Mutating a nanobody against CTP synthetase

The target is CTP synthetase from Halobacteria: MSEESQPTRAIVAGPDADGLGEALENEGVDVTRLDGVISRPQLEEAGIVDADLYVLTDVGQATTIPIVCDLTDEIRTVVYTEDSIPEFVKAQLDIAVDPKLLTPAIVAEELLG

The starting nanobody, numbered sequentially along its chain, is: EVQLLESGGGEVQPGGSLRLSCAASGFTSSYSNSSWYRQAPGKQREWVSHINSGGRIWYAESVKGRFTISRDNAKNTLYLQMSSLRAEDTAVYYCARIYRIGFPWTAVWGQGTLVTVKP

Predicted complex (target, then binder):
């Protein structure tokens, strides 16, 4: 039985203006970044099916949450924004945090802990 | 339902000390993640310190070594011991209790207690 563990993998969508993706990288997370209009093929190409975390930092791309949940059952969905979260995605989000409430370093620690 | 009340603010000379308290009232089933924030006049609210449910503690760089967060679960009270106070520490200090149950993570805020460090 192998004792070698894989690094946690995250896909971070959006500009990451508050720095959660950077905080995850500082914790050793393998971060793939997507920005702009994000399509299903881009999520697949980024490796969403094998990812541990999907982090949305731009609520304008909130329609990616249902897409991610259709592609995989084995992911934690996180939104990190001070903006209002569209109602249609709330049932599929595991975690929603306002950057003004908790800093990226604390959130990264809690996501990995 | 849950209310937070800060106390212990006041005027102090540079280099002085104050201990802030944040008492929670109302029904609560367990102690949750708790933070101190502060807001100086004309500035955005800034995070100061955090203690999670497991007792792990974080500090903003500007207060490391000078401030100590603690809590007393039996009294349902959060504390901030402030030492070596500077003029830059003048602000209204708020406690927040962060609830990770439900969606989204939410907070209850106190009304604040004023700390003034005299020049």

All structures and binding outcomes here are computed predictions, and none has been tested by experiment.

1. The binder takes histidine in place of Arg56, which forms a salt bridge with target Glu109, and glutamate in place of Ile98, which rests against target Leu101 and Leu102. Is binding diminished? Yes, it is predicted to be. No reliable pose emerges; losing a charge pair or burying an acid among leucines could be responsible.

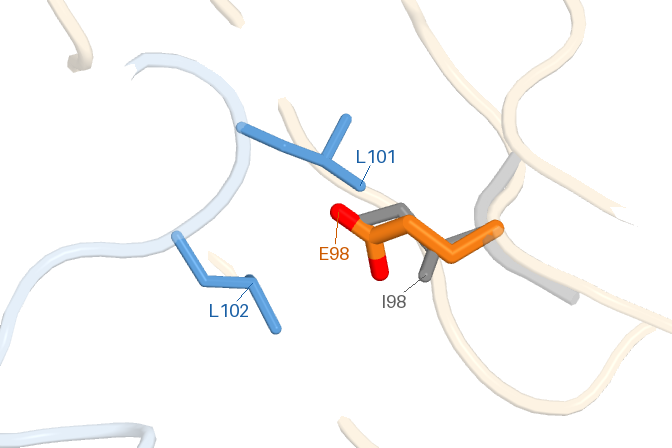
Glutamate (orange) in place of Ile98 (gray), overlaid on the earlier pose beside target Leu101 and Leu102 (blue). Throughout, dashed lines are the polar contacts of just the one model drawn; only those that persist from model to model count as bonds in the text.

2. This round puts serine in place of Tyr31, which has no lasting target contact, and lysine in place of Arg100, which pairs with target Glu110. Is affinity likely to rise or fall? Likely to rise, and this becomes the running best. Lysine keeps the salt bridge and serine gains no partner, so the contacts leave the improvement unexplained.

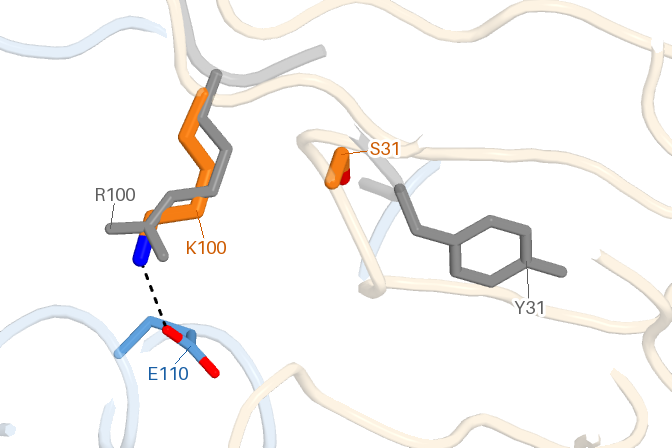
Lysine in place of Arg100 and serine in place of Tyr31, with target Glu110.

3. With isoleucine in place of Lys100, the CDR3 partner of target Glu110, would the variant bind less well than the running best? Yes, less well in the model. Isoleucine touches the glutamate and binder Trp105 gains target Val107, but these contacts apparently cannot replace a salt bridge.

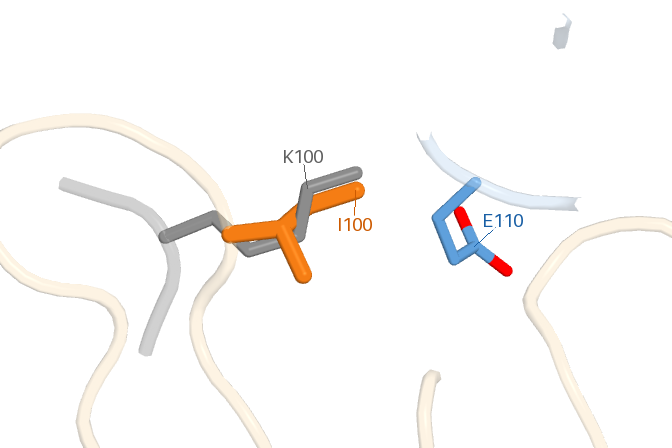
Isoleucine in place of Lys100, with target Glu110.

4. Binder Phe103, in CDR3, lies against target Lys90, Leu93, Ile95 and Ala96. Would aspartate in its place improve our hit? No, a large setback is predicted. The complex cannot be modeled confidently, plausibly because a small acid suits this mostly nonpolar patch poorly.

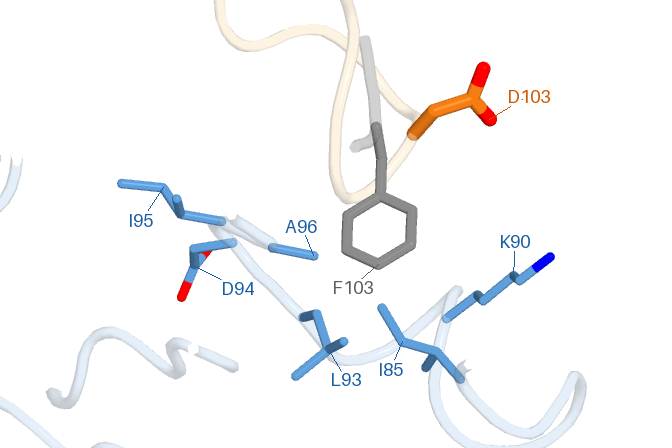
Aspartate in place of Phe103, with target Lys90, Leu93, Ile95 and Ala96.

5. What happens to binding with tryptophan in place of His50, a CDR2 residue touching target Ile106? It is expected to deteriorate sharply. The binder's placement becomes uncertain, suggesting too little room for the double ring.

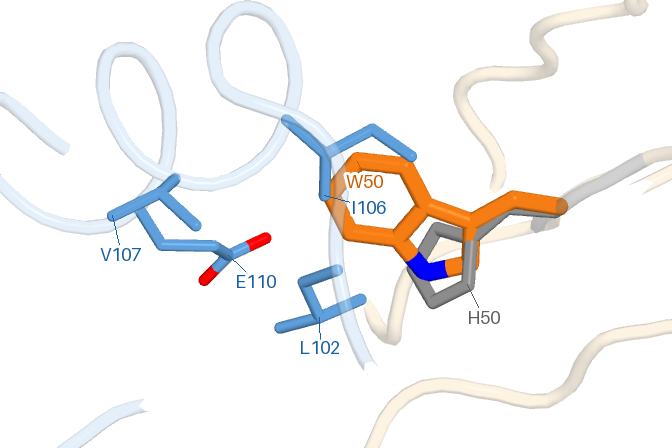
Tryptophan in place of His50, overlaid on the earlier pose with target Leu102, Ile106, Val107 and Glu110.

6. The binder takes phenylalanine in place of Trp58, which covers target Ile106 and Glu109 from CDR2, and arginine in place of Lys100, the partner of target Glu110. Is binding diminished? Yes, predicted binding drops. Both positions keep their contacts, so the cause is unclear: the smaller ring, the return to arginine, or both.

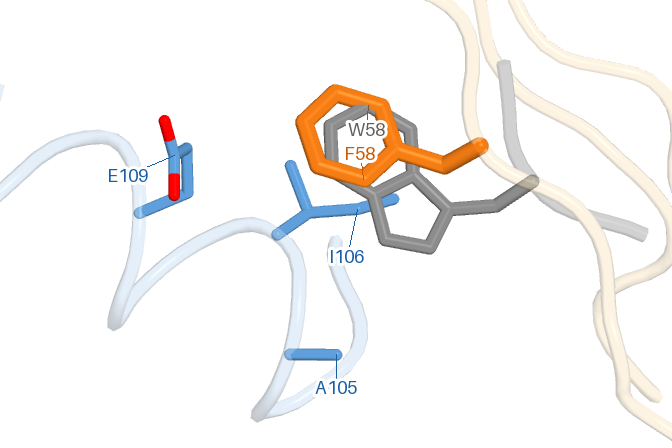
Phenylalanine in place of Trp58, with target Ala105, Ile106 and Glu109.

7. This round puts histidine in place of Asn33, which grazes target Glu110 from CDR1, and proline in place of Ile101, a CDR3 residue without a steady partner. Is the variant likely to gain or lose affinity? Likely to lose a great deal. No dependable pose results. Proline may distort the loop, or histidine may fit badly.

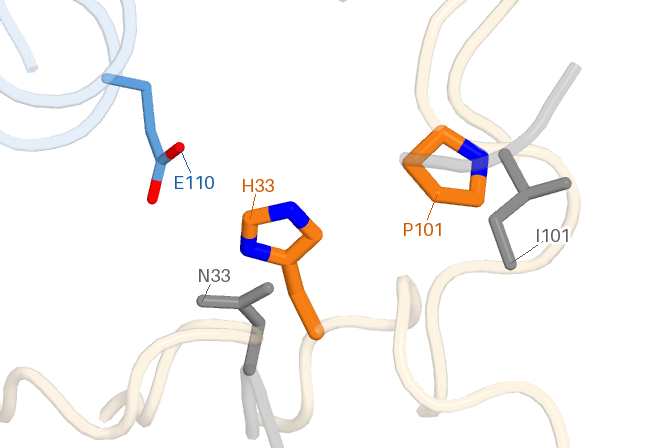
Histidine in place of Asn33 and proline in place of Ile101, with target Glu110.

8. With aspartate in place of Lys100, which bridges to target Glu110, would the variant bind less well? Yes, by the prediction. Aspartate finds no stable contact, and binder Phe103 loses target Ile95. As with isoleucine, the missing positive charge is the likely cost.

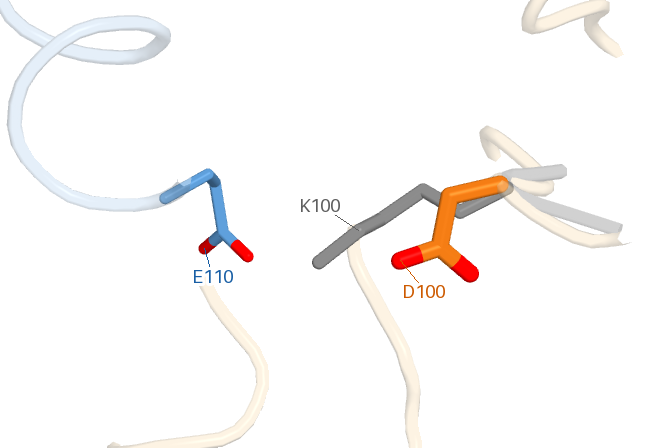
Aspartate in place of Lys100, with target Glu110.

9. The mutations are tyrosine in place of His50, which touches target Ile106, and serine in place of Ala107, which brushes target Leu101 from CDR3. Would they improve our hit? No, they are a predicted setback. Tyrosine reaches target Leu102 as well as Ile106, while serine stays marginal. The pose shifts, adding a hydrogen bond from binder Trp58 to target Glu109 but breaking binder Lys100's salt bridge, among other changes. The larger ring may push the binder out of position.

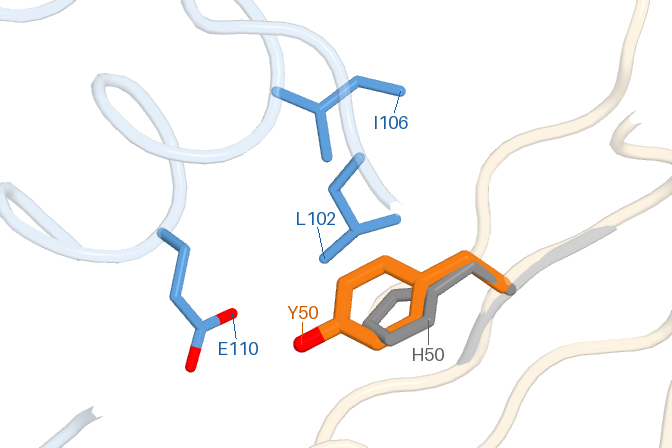
Tyrosine in place of His50, with target Leu102, Ile106 and Glu110 and the old binder overlaid on the new pose.

10. The binder carries tyrosine in place of Asn52, which hydrogen-bonds to target Glu110 from CDR2, and phenylalanine in place of Ile98, which meets target Leu101 and Leu102. What happens to binding? It probably deteriorates greatly. The model settles on no trustworthy pose, and either ring could crowd the interface.

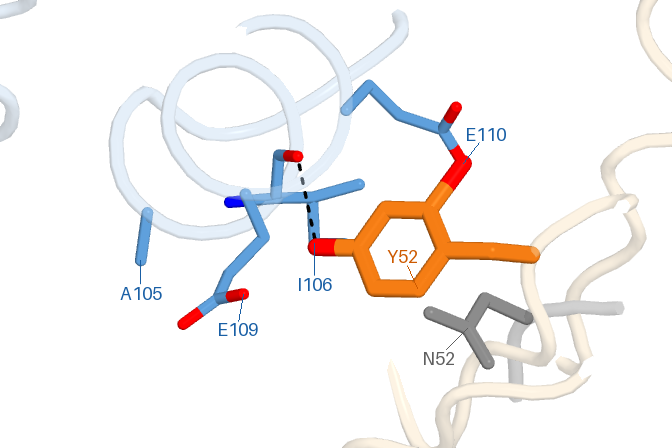
Tyrosine in place of Asn52, with target Ala105, Ile106, Glu109 and Glu110.

11. This round puts tyrosine in place of Ser31 in CDR1 and serine in place of Ile101 in CDR3; neither old residue holds a target contact. Is binding diminished? No, it is predicted to be enhanced, and both mutations join Lys100 in the running best. Neither new residue engages the target steadily, so direct contacts do not explain the gain.

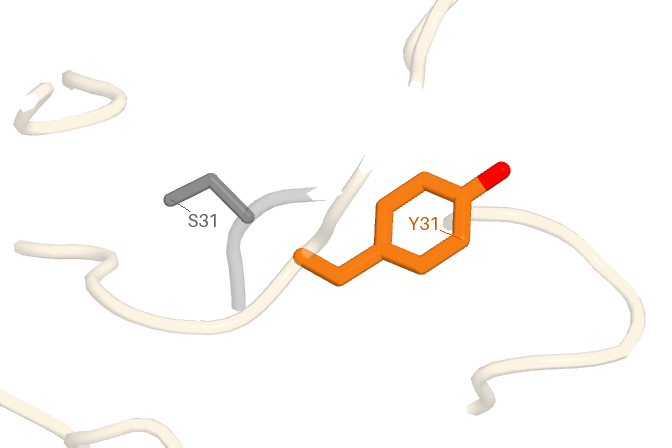
Tyrosine in place of Ser31, with the old binder overlaid on the new pose and no target residue near enough to draw.

12. The binder takes valine in place of Ile98, beside target Leu101 and Leu102, and tyrosine in place of Phe103, now nestled among target Ile85, Lys90 and Leu93 through Ala96. Is affinity likely to rise or fall? Likely to fall steeply. Valine keeps both leucines, but tyrosine loses target Asp94 and Ile95, and binder Arg56 loses a salt bridge to target Glu27. The added hydroxyl or the shorter valine may loosen the fit.

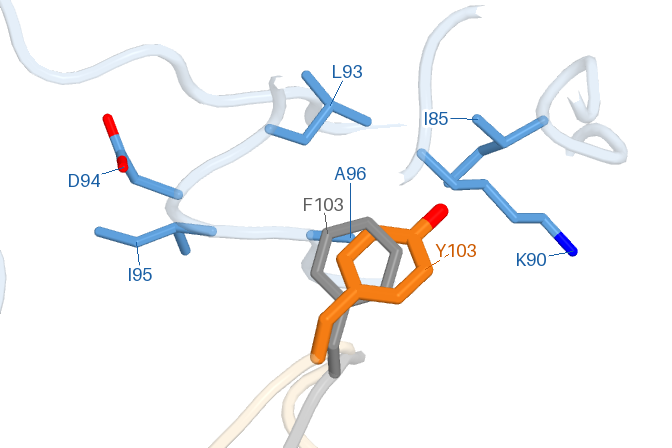
Tyrosine in place of Phe103, with target Ile85, Lys90 and Leu93 through Ala96.

13. The mutations are arginine in place of Asn52, which hydrogen-bonds to target Glu110, and glutamine in place of Trp105. This CDR3 tryptophan contacts target Ile95, Val97, Leu102 and Glu110, and its backbone hydrogen-bonds to that of target Ala96. Would the variant bind less well? Yes, far less well in the model, with no clear pose. Losing the broad ring is a plausible cause, though the long arginine may contribute.

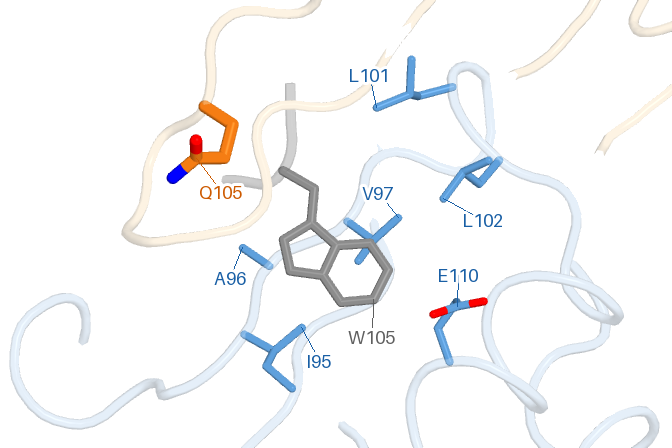
Glutamine in place of Trp105, overlaid on the earlier pose with target Ile95, Ala96, Val97, Leu102 and Glu110.

14. This round puts aspartate in place of Asn33, which skims target Glu110, and asparagine in place of Pro104, which sits on target Ala96. Would this improve our hit? No, a major setback is expected. Aspartate brings like charges together, and asparagine scarcely reaches the alanine. Binder Phe103 gains a backbone hydrogen bond, but binder Arg56 loses target Glu27. Repulsion and a floppier CDR3 could both matter.

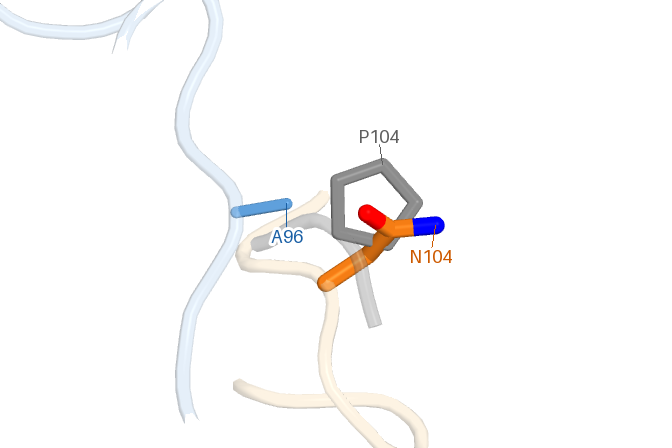
Asparagine in place of Pro104, with target Ala96.

15. The binder carries tyrosine in place of Arg56, which pairs with target Glu27 and Glu109, and methionine in place of Trp105, which lies along the target strand from Ile95 to Val97. What happens to binding? It probably deteriorates severely. No convincing pose remains, perhaps because two salt bridges and a large aromatic surface disappear together.

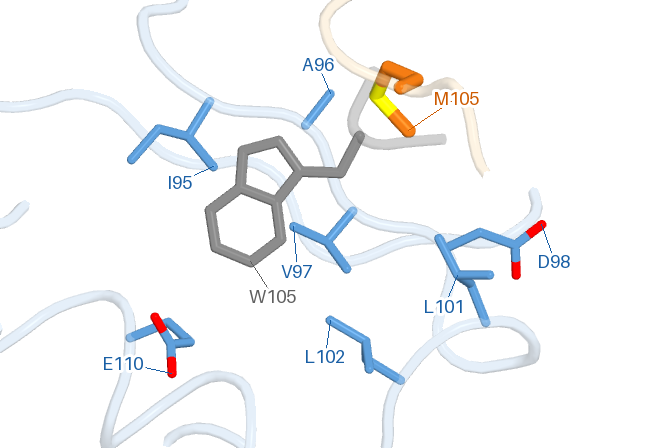
Methionine in place of Trp105, overlaid on the earlier pose with target Ile95, Ala96, Val97, Leu102 and Glu110.

16. The mutations are histidine in place of Asn52, a hydrogen-bond donor to target Glu110, and glutamate in place of Phe103, which covers the patch around target Leu93. Is binding diminished? Yes, greatly, by the prediction, and the pose is unresolved. This echoes aspartate in round 4, suggesting the patch disfavors acids, though histidine may share the blame.

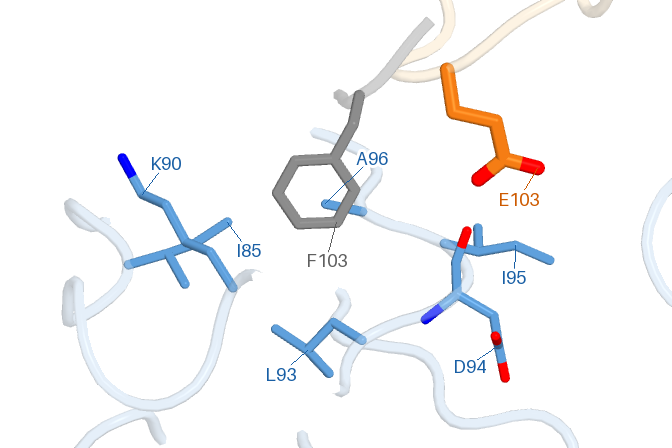
Glutamate in place of Phe103, overlaid on the earlier pose with target Ile85, Lys90 and Leu93 through Ala96.

17. Binder Arg56 reaches from CDR2 to target Glu27 and Glu109. With glycine in its place, is the variant likely to gain or lose affinity? Likely to lose heavily. Glycine holds neither glutamate. Binder His50 and Trp58 gain hydrogen bonds, but binder Asn52 loses its own and some nonpolar packing goes. This lone mutation suggests that arginine's salt bridges help position the wider interface.

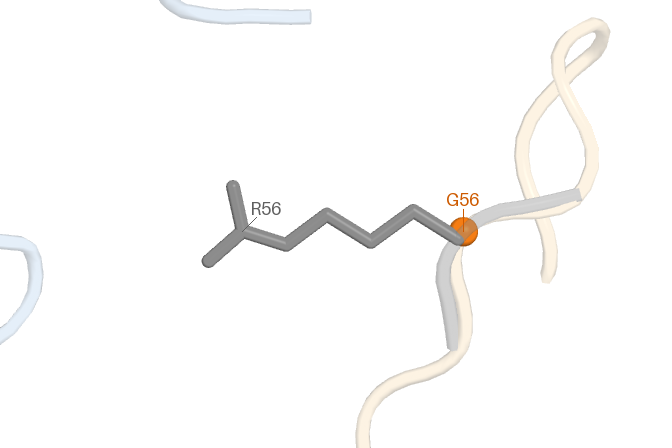
Glycine in place of Arg56, with the old binder overlaid on the new pose and no target residue near enough to draw.

18. With tyrosine in place of Ile98, the CDR3 residue against target Leu101 and Leu102, would the variant bind less well? Yes, much less well is the prediction. The binder cannot be placed reliably, probably because a bulky ring with a polar tip fits poorly against these leucines.

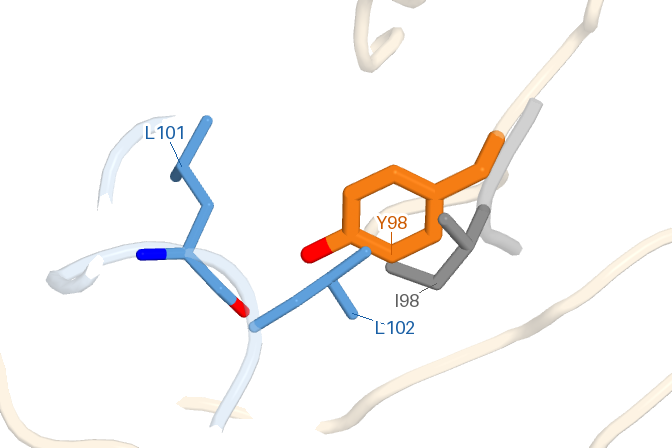
Tyrosine in place of Ile98, with target Leu101 and Leu102.

19. Would glutamine in place of Asn33, which only just reaches target Glu110, improve our hit? Yes, it is a predicted improvement and becomes the running best. Glutamine hydrogen-bonds to the glutamate, its extra methylene presumably supplying the reach. Binder Tyr37 and Trp109 gain packing against target Leu101, and binder Pro104 against target Val97. Binder Lys100 loses its packing but keeps its salt bridge.

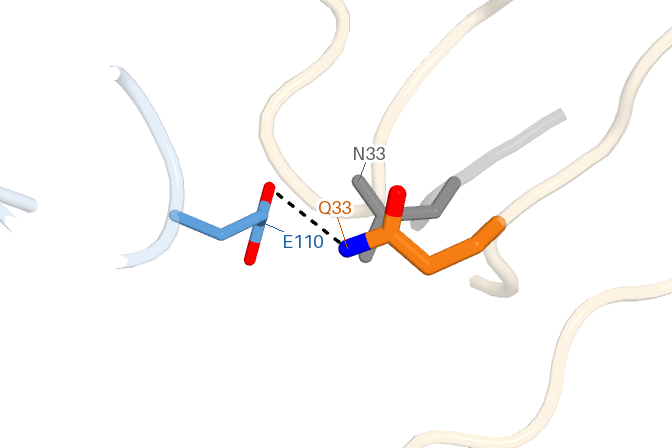
Glutamine in place of Asn33, with target Glu110.

The best design overall has glutamine in place of Asn33, lysine in place of Arg100 and serine in place of Ile101. Its interface is modeled confidently, and it is predicted to bind far better than the start.

Its sequence is: EVQLLESGGGEVQPGGSLRLSCAASGFTSSYSQSSWYRQAPGKQREWVSHINSGGRIWYAESVKGRFTISRDNAKNTLYLQMSSLRAEDTAVYYCARIYKSGFPWTAVWGQGTLVTVKP

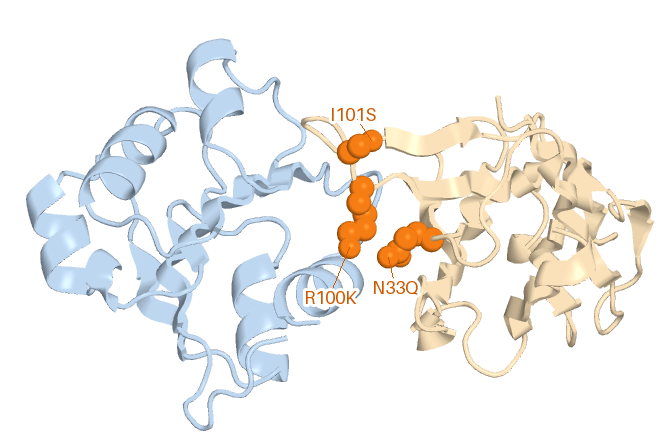
The final complex, with the target pale blue, the binder pale orange and side chains that differ from the start as orange spheres.

The predictions favor a binder that meets the target's helical glutamates with positive charges and hydrogen-bond donors. Binder Arg56 serves target Glu27 and Glu109, while binder Lys100, Gln33 and Asn52 converge on target Glu110.

They also favor closely fitted nonpolar side chains. Binder Phe103, Pro104 and Trp105 cover the target strand from Ile95 to Val97, and binder Ile98 meets target Leu101 and Leu102, with framework Tyr37 and Trp109 also on the first leucine. Binder Trp47, His50 and Trp58 surround target Ile106.

Single mutations in the binder argue against removing the positive charge at 56 or 100, placing an acid at 103, or putting large rings at 50 or 98. Paired mutations caution, less conclusively, against an acid at 33, proline at 101, and replacing Asn52, Pro104 or Trp105.